The target is the S-Ena type endospore appendage from Bacillus infantis.

Target sequence: MASCCGCCPDDNNIMRGDIVTDEFCGNFVIPCKRTSENPESVLLWEAVEVFDGEQTGGTVSIYYENGCSDAIQMIPVAIRNGVPTNLPAISIAPGNTRSFTTINLVALRVLCTSANPQGNCRGKYCINYHYDVLAI

Starting minibinder sequence: MRRRRIARFGPPPLDDDGRLRLTLSRVASARVRGEPVPVPPDAEEATIEIDVDEEDEEVVVEFEER

Predicted starting complex, target first:
């Protein structure tokens, strides 16, 4: 126990009533791309005007309904060392939902590839975006 | 005191009816593609439904927090 007698809460307990959440949900339909061409991921959502020093975070989820790919790649994007950085991709097989939570979340990207790229990949996604409103 | 937030979507995240649906907390005002949209007063949560052109490559939503 540090010298803070009887009142050493964890870092986030003090401000528990001040978190604001926005929810963005919808369908996605994105084109299938050929795996061998190493195509770029598709941007689904991004937060613009994220302020320096603002504590942000969020949970992204993707449900892959069907498409040409055996597994789509969910790519969360977060600020690392002051730079938007693609985080490691999370594979999602058809019929499955994957979720990911991180601080400094700024975007969500998705990649749908196949050796036989026909049609689209489709599914649903949600973003629950949280930010600290202590300055309100 | 009011905070302006901007969300940018690539392909619009359309619901099953082909409409853009967003759920925003504590929103004083909102704009979609620069056009003001009605926001229910006093609601803790506001749902905004907008018809968008399915050919749009991006949709920008701006809102101010209450």
């Amino acid at each position: 126990m540090a010298s803070c007698c009887g009142c050493c809460p964890d870092d986030n307990n003090i401000m528990r009533g001040d978190i604001v959440t926005d929810e963005f949900c919808g369908n996605f339909v994105i084109p299938c791309k050929r795996t061998s061409e190493n195509p770029e991921s598709v941007l689904l959502w991004e937060a613009v005007e994220v302020f320096d020093g603002e504590q942000t975070g969020g949970t992204v989820s993707i449900y892959y309904e069907n498409g040409c790919s055996d597994a789509i790649q969910m790519i969360p994007v977060a600020i690392r060392n002051g730079v938007p950085t693609n985080l490691p991709a999370i594979s999602i097989a058809p019929g499955n939902t994957r979720s990911f939570t991180t601080i400094n979340l700024v975007a969500l990207r998705v990649l749908c590839t196949s050796a036989n790229p026909q049609g689209n990949c489709r599914g649903k996604y949600c973003i629950n975006y949280h930010y600290d409103v202590l300055a309100i | 005191m009011r905070r302006r937030r901007i969300a940018r979507f690539g392909p619009p995240p359309l619901d099953d009816d082909g409409r853009l649906r967003l759920t925003l907390s504590r929103v004083a005002s909102a704009r979609v593609r620069g056009e003001p949209v009605p926001v229910p007063p006093d609601a803790e949560e506001a749902t905004i439904e907008i018809d968008v052109d399915e050919e749009d490559e991006e949709v920008v939503v701006e809102f101010e927090e209450r």

All structures and binding outcomes described here are computed predictions, not laboratory measurements.

## Variant 1: R3Y/P11E

Following R3Y/P11E, predicted binding is greatly reduced relative to the parent, here the starting design. In the binder's first strand, R3 rests against target F51 and forms a salt bridge with target E54, while loop residue P11 only grazes the target. The variant has no reliable pose. Losing the bridge may contribute, but the two mutations cannot be separated.

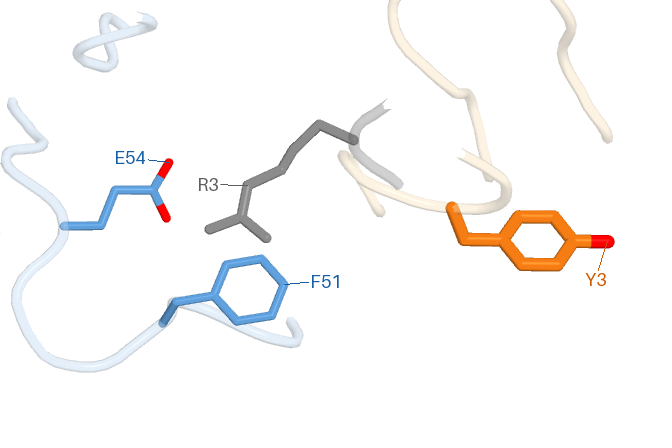
R3Y overlaid on the parent's pose near target F51 and E54, with the old side chain gray, the new one orange and target residues blue. These views use one predicted model apiece and draw its polar contacts as dashes; the text goes by what most predictions agree on, which may be fewer bonds.

## Variant 2: A7P/S25L

With A7P/S25L, the binder ends up with far worse predicted binding. In the parent, A7 lies against target F24, and S25 hydrogen-bonds to target T21 and D22. The variant cannot be placed with confidence. Proline lacks an amide hydrogen and may disrupt the first strand, though leucine could also be responsible.

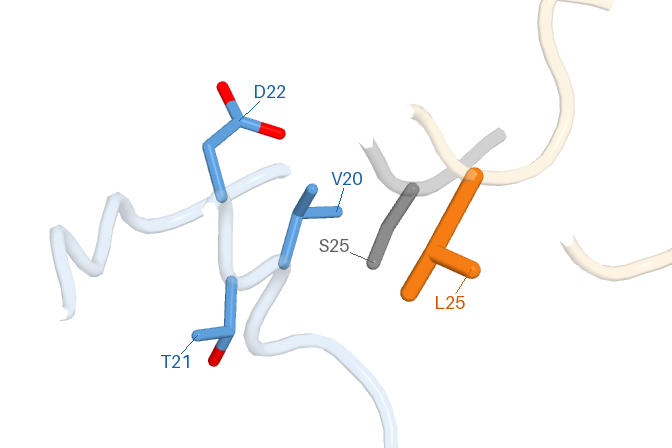
S25L overlaid on the parent's pose, beside target V20, T21 and D22.

## Variant 3: S25D

The S25D variant is expected to bind more tightly than the parent. Aspartate keeps both hydrogen bonds at this second-strand position and adds packing against target V20 and T21. The closer fit plausibly outweighs the cost of placing a negative charge near target D22. S25D is carried forward.

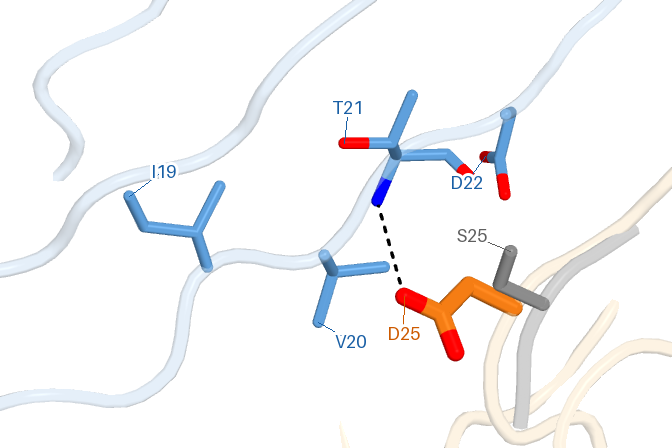
S25D beside target I19, V20, T21 and D22.

## Variant 4: R26Y

After R26Y, modelled binding is reduced. The parent's loop arginine forms a salt bridge with target D18, whereas tyrosine merely brushes target V20. The cost could come from the missing charge or from accommodating a bulky ring that gains little contact.

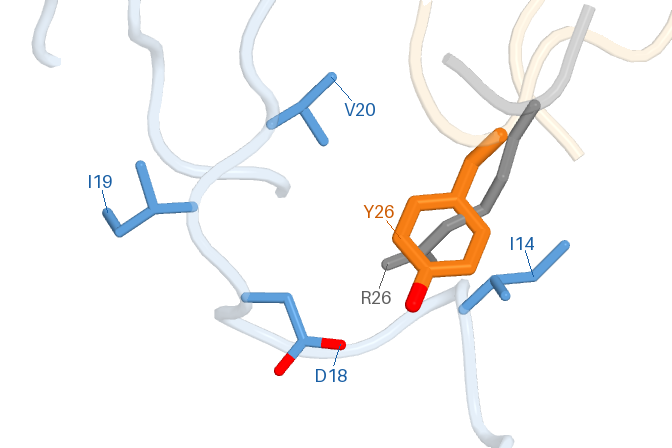
R26Y near target D18, I19 and V20.

## Variant 5: L22K

As for L22K, the binder is predicted to bind far worse, with no dependable pose. L22, in the second strand, packs against target F24. An aromatic face suits a branched hydrocarbon neighbour, and lysine probably forces a charge into this nonpolar contact.

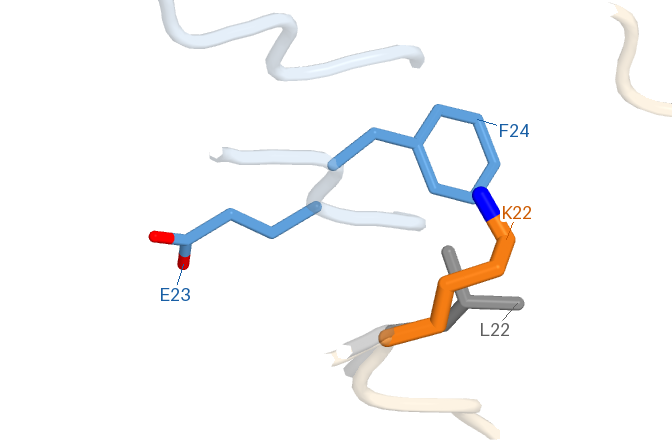
L22K overlaid on the parent's pose, near target E23 and F24.

## Variant 6: R8P

The R8P variant is expected to bind much less tightly than the parent. R8, in the first strand, holds target E46 through both a backbone hydrogen bond and a salt bridge, and leans on target V48. Proline has neither the charge nor the backbone geometry for regular strand pairing, which likely explains why no convincing complex emerges.

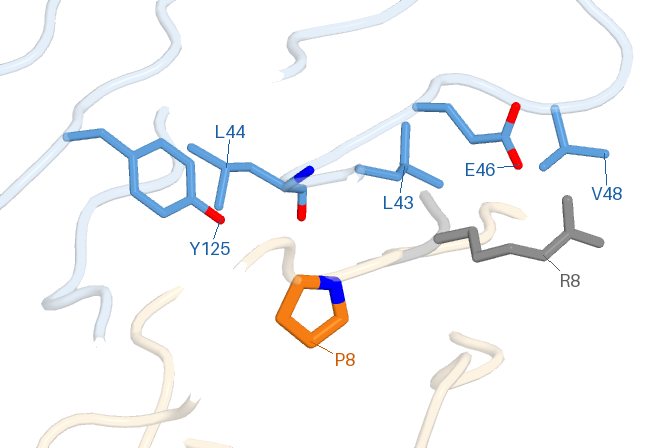
R8P overlaid on the parent's pose, near target E46 and V48.

## Variant 7: R5K

Following R5K, predicted binding is reduced. Lysine preserves this first-strand position's salt bridge with target D22 and its packing against target Y131. Elsewhere, binder G10 gains a backbone hydrogen bond with target L43, and binder A7 loses its packing on target F24. These changes do not clearly explain the decline, although arginine's flat guanidinium group may suit the tyrosine ring better.

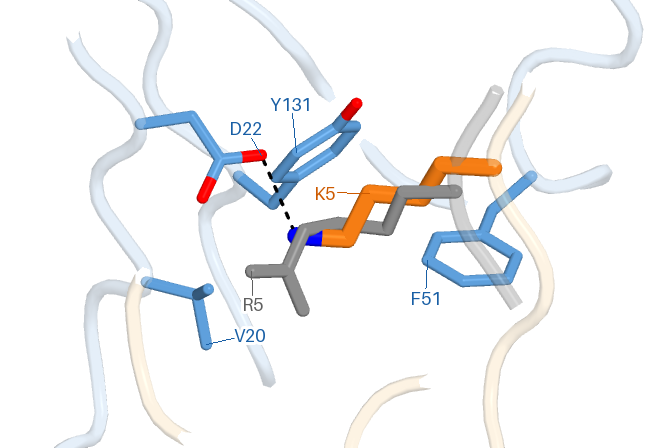
R5K near target D22, F51 and Y131.

## Variant 8: R26N

With R26N, the binder is predicted to bind about as well as before. Asparagine gives up the salt bridge to target D18 and finds no lasting contact. The bridge therefore seems dispensable, suggesting that R26Y suffers from the tyrosine itself. The parent keeps R26.

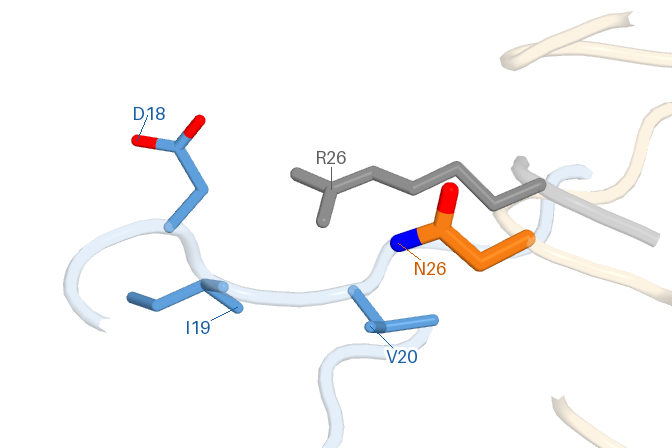
R26N near target D18, I19 and V20.

## Variant 9: R5I

The R5I variant is expected to bind less tightly than the parent. Isoleucine still meets target Y131 but cannot form the bridge to target D22. The pose shifts: binder R21 gains a backbone hydrogen bond with target C25, while binder A7 loses packing against target F24 and binder P13 against target G26 and Y125. Considered alongside R5K, this suggests that neither charge nor hydrophobic bulk alone replaces arginine.

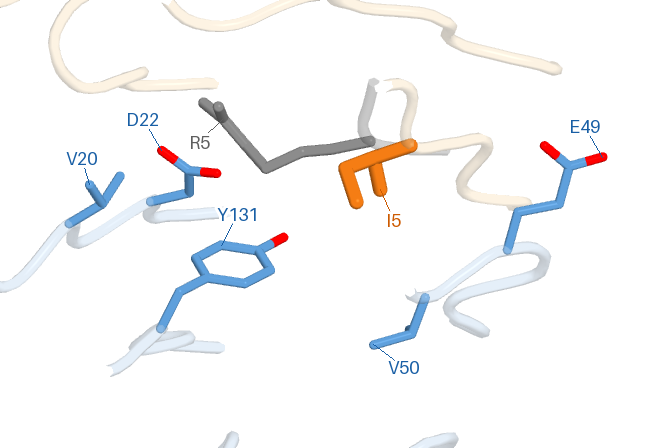
R5I near target D22, E49 and Y131.

## Variant 10: L22K/R26Q

After L22K/R26Q, computed binding is sharply reduced, and the pose is uncertain. The mutations remove the leucine against target F24 and the arginine paired with target D18. Because L22K alone causes a large loss, it is probably sufficient to explain this one.

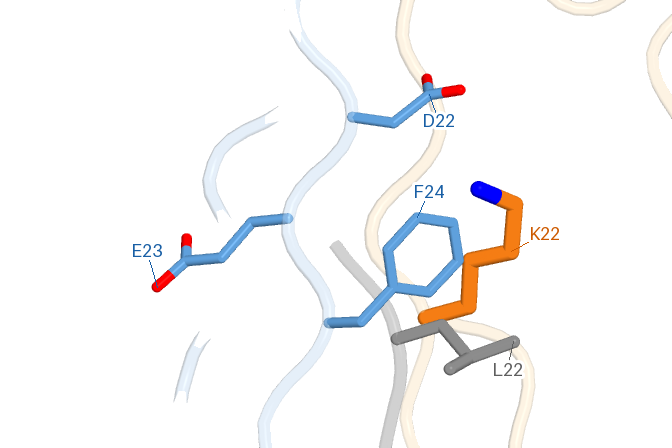
L22K near target D22, E23 and F24.

## Variant 11: P13E

As for P13E, the binder ends up with better predicted binding. The loop proline sits against target G26 and Y125; glutamate instead lies against target P31 and makes a backbone hydrogen bond with target V29. Replacing the rigid proline may let the loop settle differently, and no salt bridge points to a role for the new charge.

The pose also shifts. Binder R19 and R21 gain backbone hydrogen bonds to target N27 and C25, respectively, and binder R5 switches its salt bridge from target D22 to E54. Binder A7 loses its packing against target F24, and binder L14 its backbone pairing with target N27. P13E joins S25D in the parent.

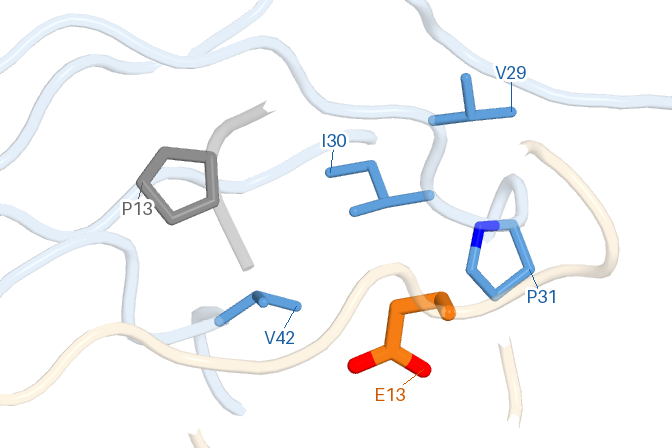
P13E near target V29, I30 and P31, with the previous binder overlaid on the new pose.

## Variant 12: G18D/T23F

The G18D/T23F variant is expected to bind less tightly than the parent. In the binder's loop, aspartate turns a glancing contact with target N27 into packing and a hydrogen bond. In the second strand, phenylalanine keeps the backbone bond to target E23 and adds packing there. However, binder R19 loses its hydrogen bond to target N27. The loop may need glycine's flexibility, though neither mutation is tested alone.

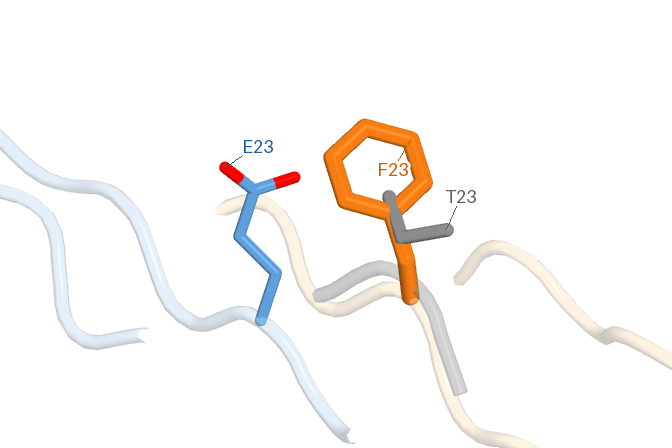
T23F beside target E23.

## Variant 13: L20I/F63W

Following L20I/F63W, predicted binding is enhanced. Position 20, in the binder's second strand, only skims target C25, G26 and Y125 with either side chain. In the fifth strand, F63 contacts target D22 and F24, whereas tryptophan packs only against F24; binder L24 also gains packing on that ring. A snugger hydrophobic cluster is a reasonable inference, but the credit belongs to the pair, and both are carried forward.

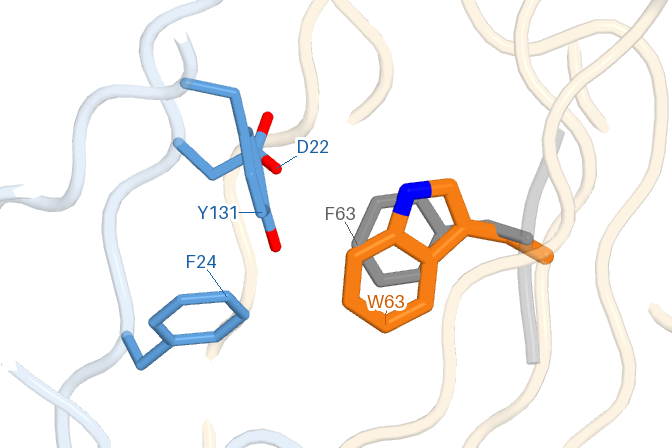
F63W near target D22, F24 and Y131.

## Variant 14: P12E

With P12E, the binder ends up with far worse modelled binding. Loop residue P12 scarcely reaches target V29, and glutamate makes no consistent contact, so direct contacts do not explain the loss. This proline may hold the loop in shape, even though the same substitution is favorable one position later.

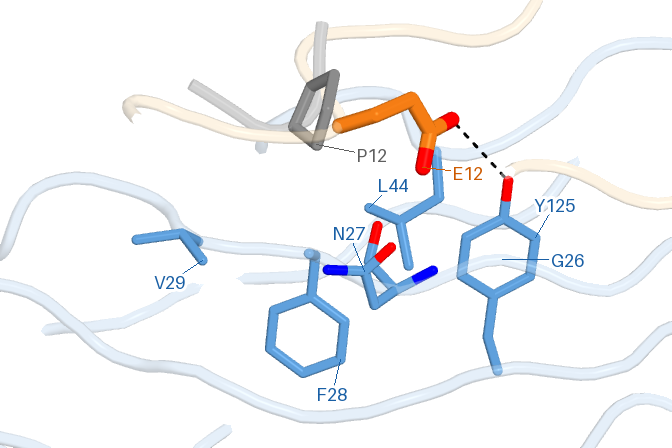
P12E near target N27, F28 and V29.

## Variant 15: P12E/R21E

The P12E/R21E variant is expected to bind much less tightly than the parent, and it finds no reliable pose. Besides removing the loop proline, it reverses the charge at a second-strand position whose backbone pairs with target C25. P12E is already very damaging alone, so the effect of R21E remains unknown.

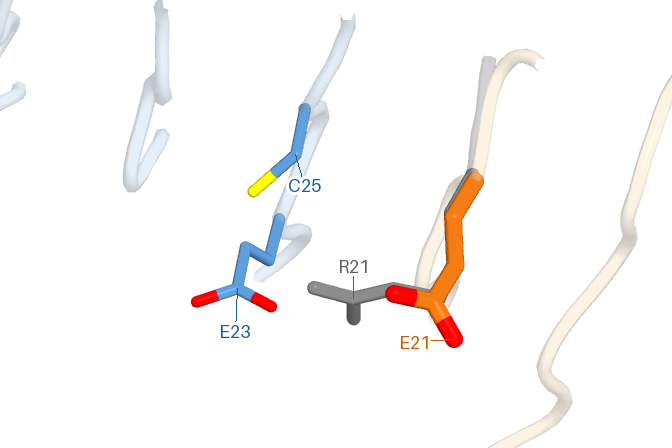
R21E overlaid on the parent's pose, beside target E23 and C25.

## Variant 16: L24R

After L24R, predicted binding is greatly reduced, leaving no well-defined complex. L24, in the second strand, packs against target D22 and F24. Arginine could in principle pair with the aspartate, but its length and charge more likely disrupt the nonpolar cluster around the phenylalanine.

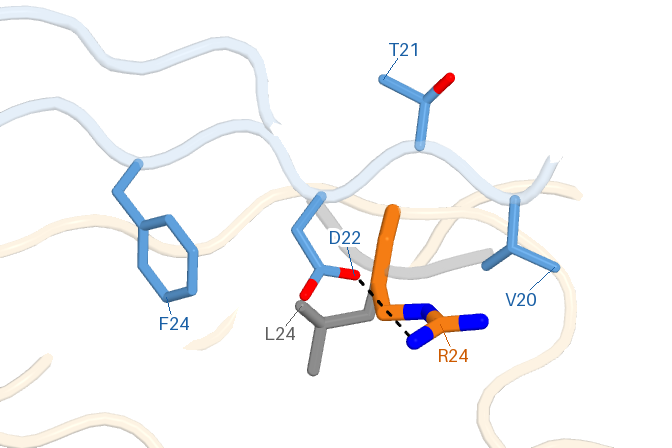
L24R near target V20, D22 and F24.

## Variant 17: R3F/A7V

As for R3F/A7V, the binder is predicted to bind far worse and cannot be confidently positioned. R3F removes the salt bridge to target E54, while A7V enlarges a side chain lying just within reach of target F24, W45 and E46. Lost charge pairing, crowding or both may be responsible.

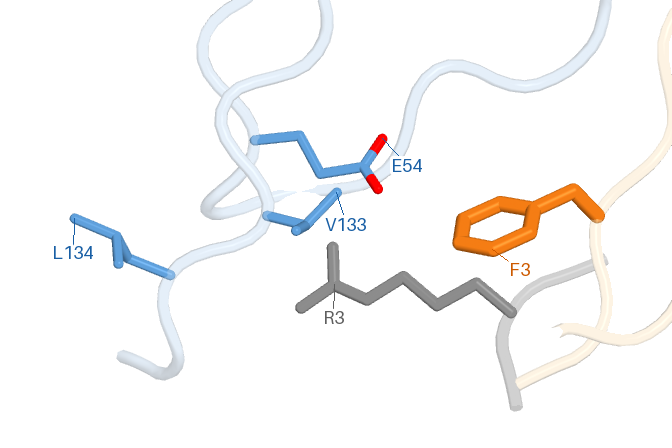
R3F overlaid on the parent's pose, near target E54, V133 and L134.

## The final design and what the target favors

The best design carries P13E/L20I/S25D/F63W. It is predicted to bind far better than the starting design, with a confidently modelled interface.

Final sequence: MRRRRIARFGPPELDDDGRIRLTLDRVASARVRGEPVPVPPDAEEATIEIDVDEEDEEVVVEWEER

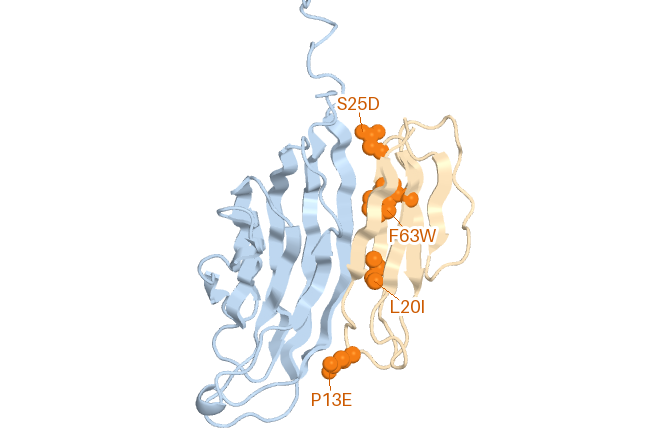
The final complex, with the target pale blue, the binder pale orange and side chains that differ from the start as orange spheres.

The predictions favor a binder that pairs its backbone with two target strands. Binder I6, R8 and G10 bond to target V48, E46 and L44, while binder R21 and T23 bond to target C25 and E23. Target F24 is surrounded by binder F9, L22, L24 and W63, and this cluster calls for hydrophobic side chains: a positive charge at binder position 22 or 24 brings a large predicted loss. W63 is favored in combination with I20.

Along the binder's first strand, arginines complement the target's acidic residues, with R3 and R5 reaching target E54 and R8 reaching target E46. At position 5, arginine is preferred to both lysine and isoleucine. Aspartate is favored over serine at binder position 25, and position 26 tolerates asparagine but fares worse with tyrosine.

In the binder's loop, the predictions favor keeping proline at position 12 and using glutamate at position 13. They argue against introducing proline into the first strand, and against G18D/T23F despite its added contacts.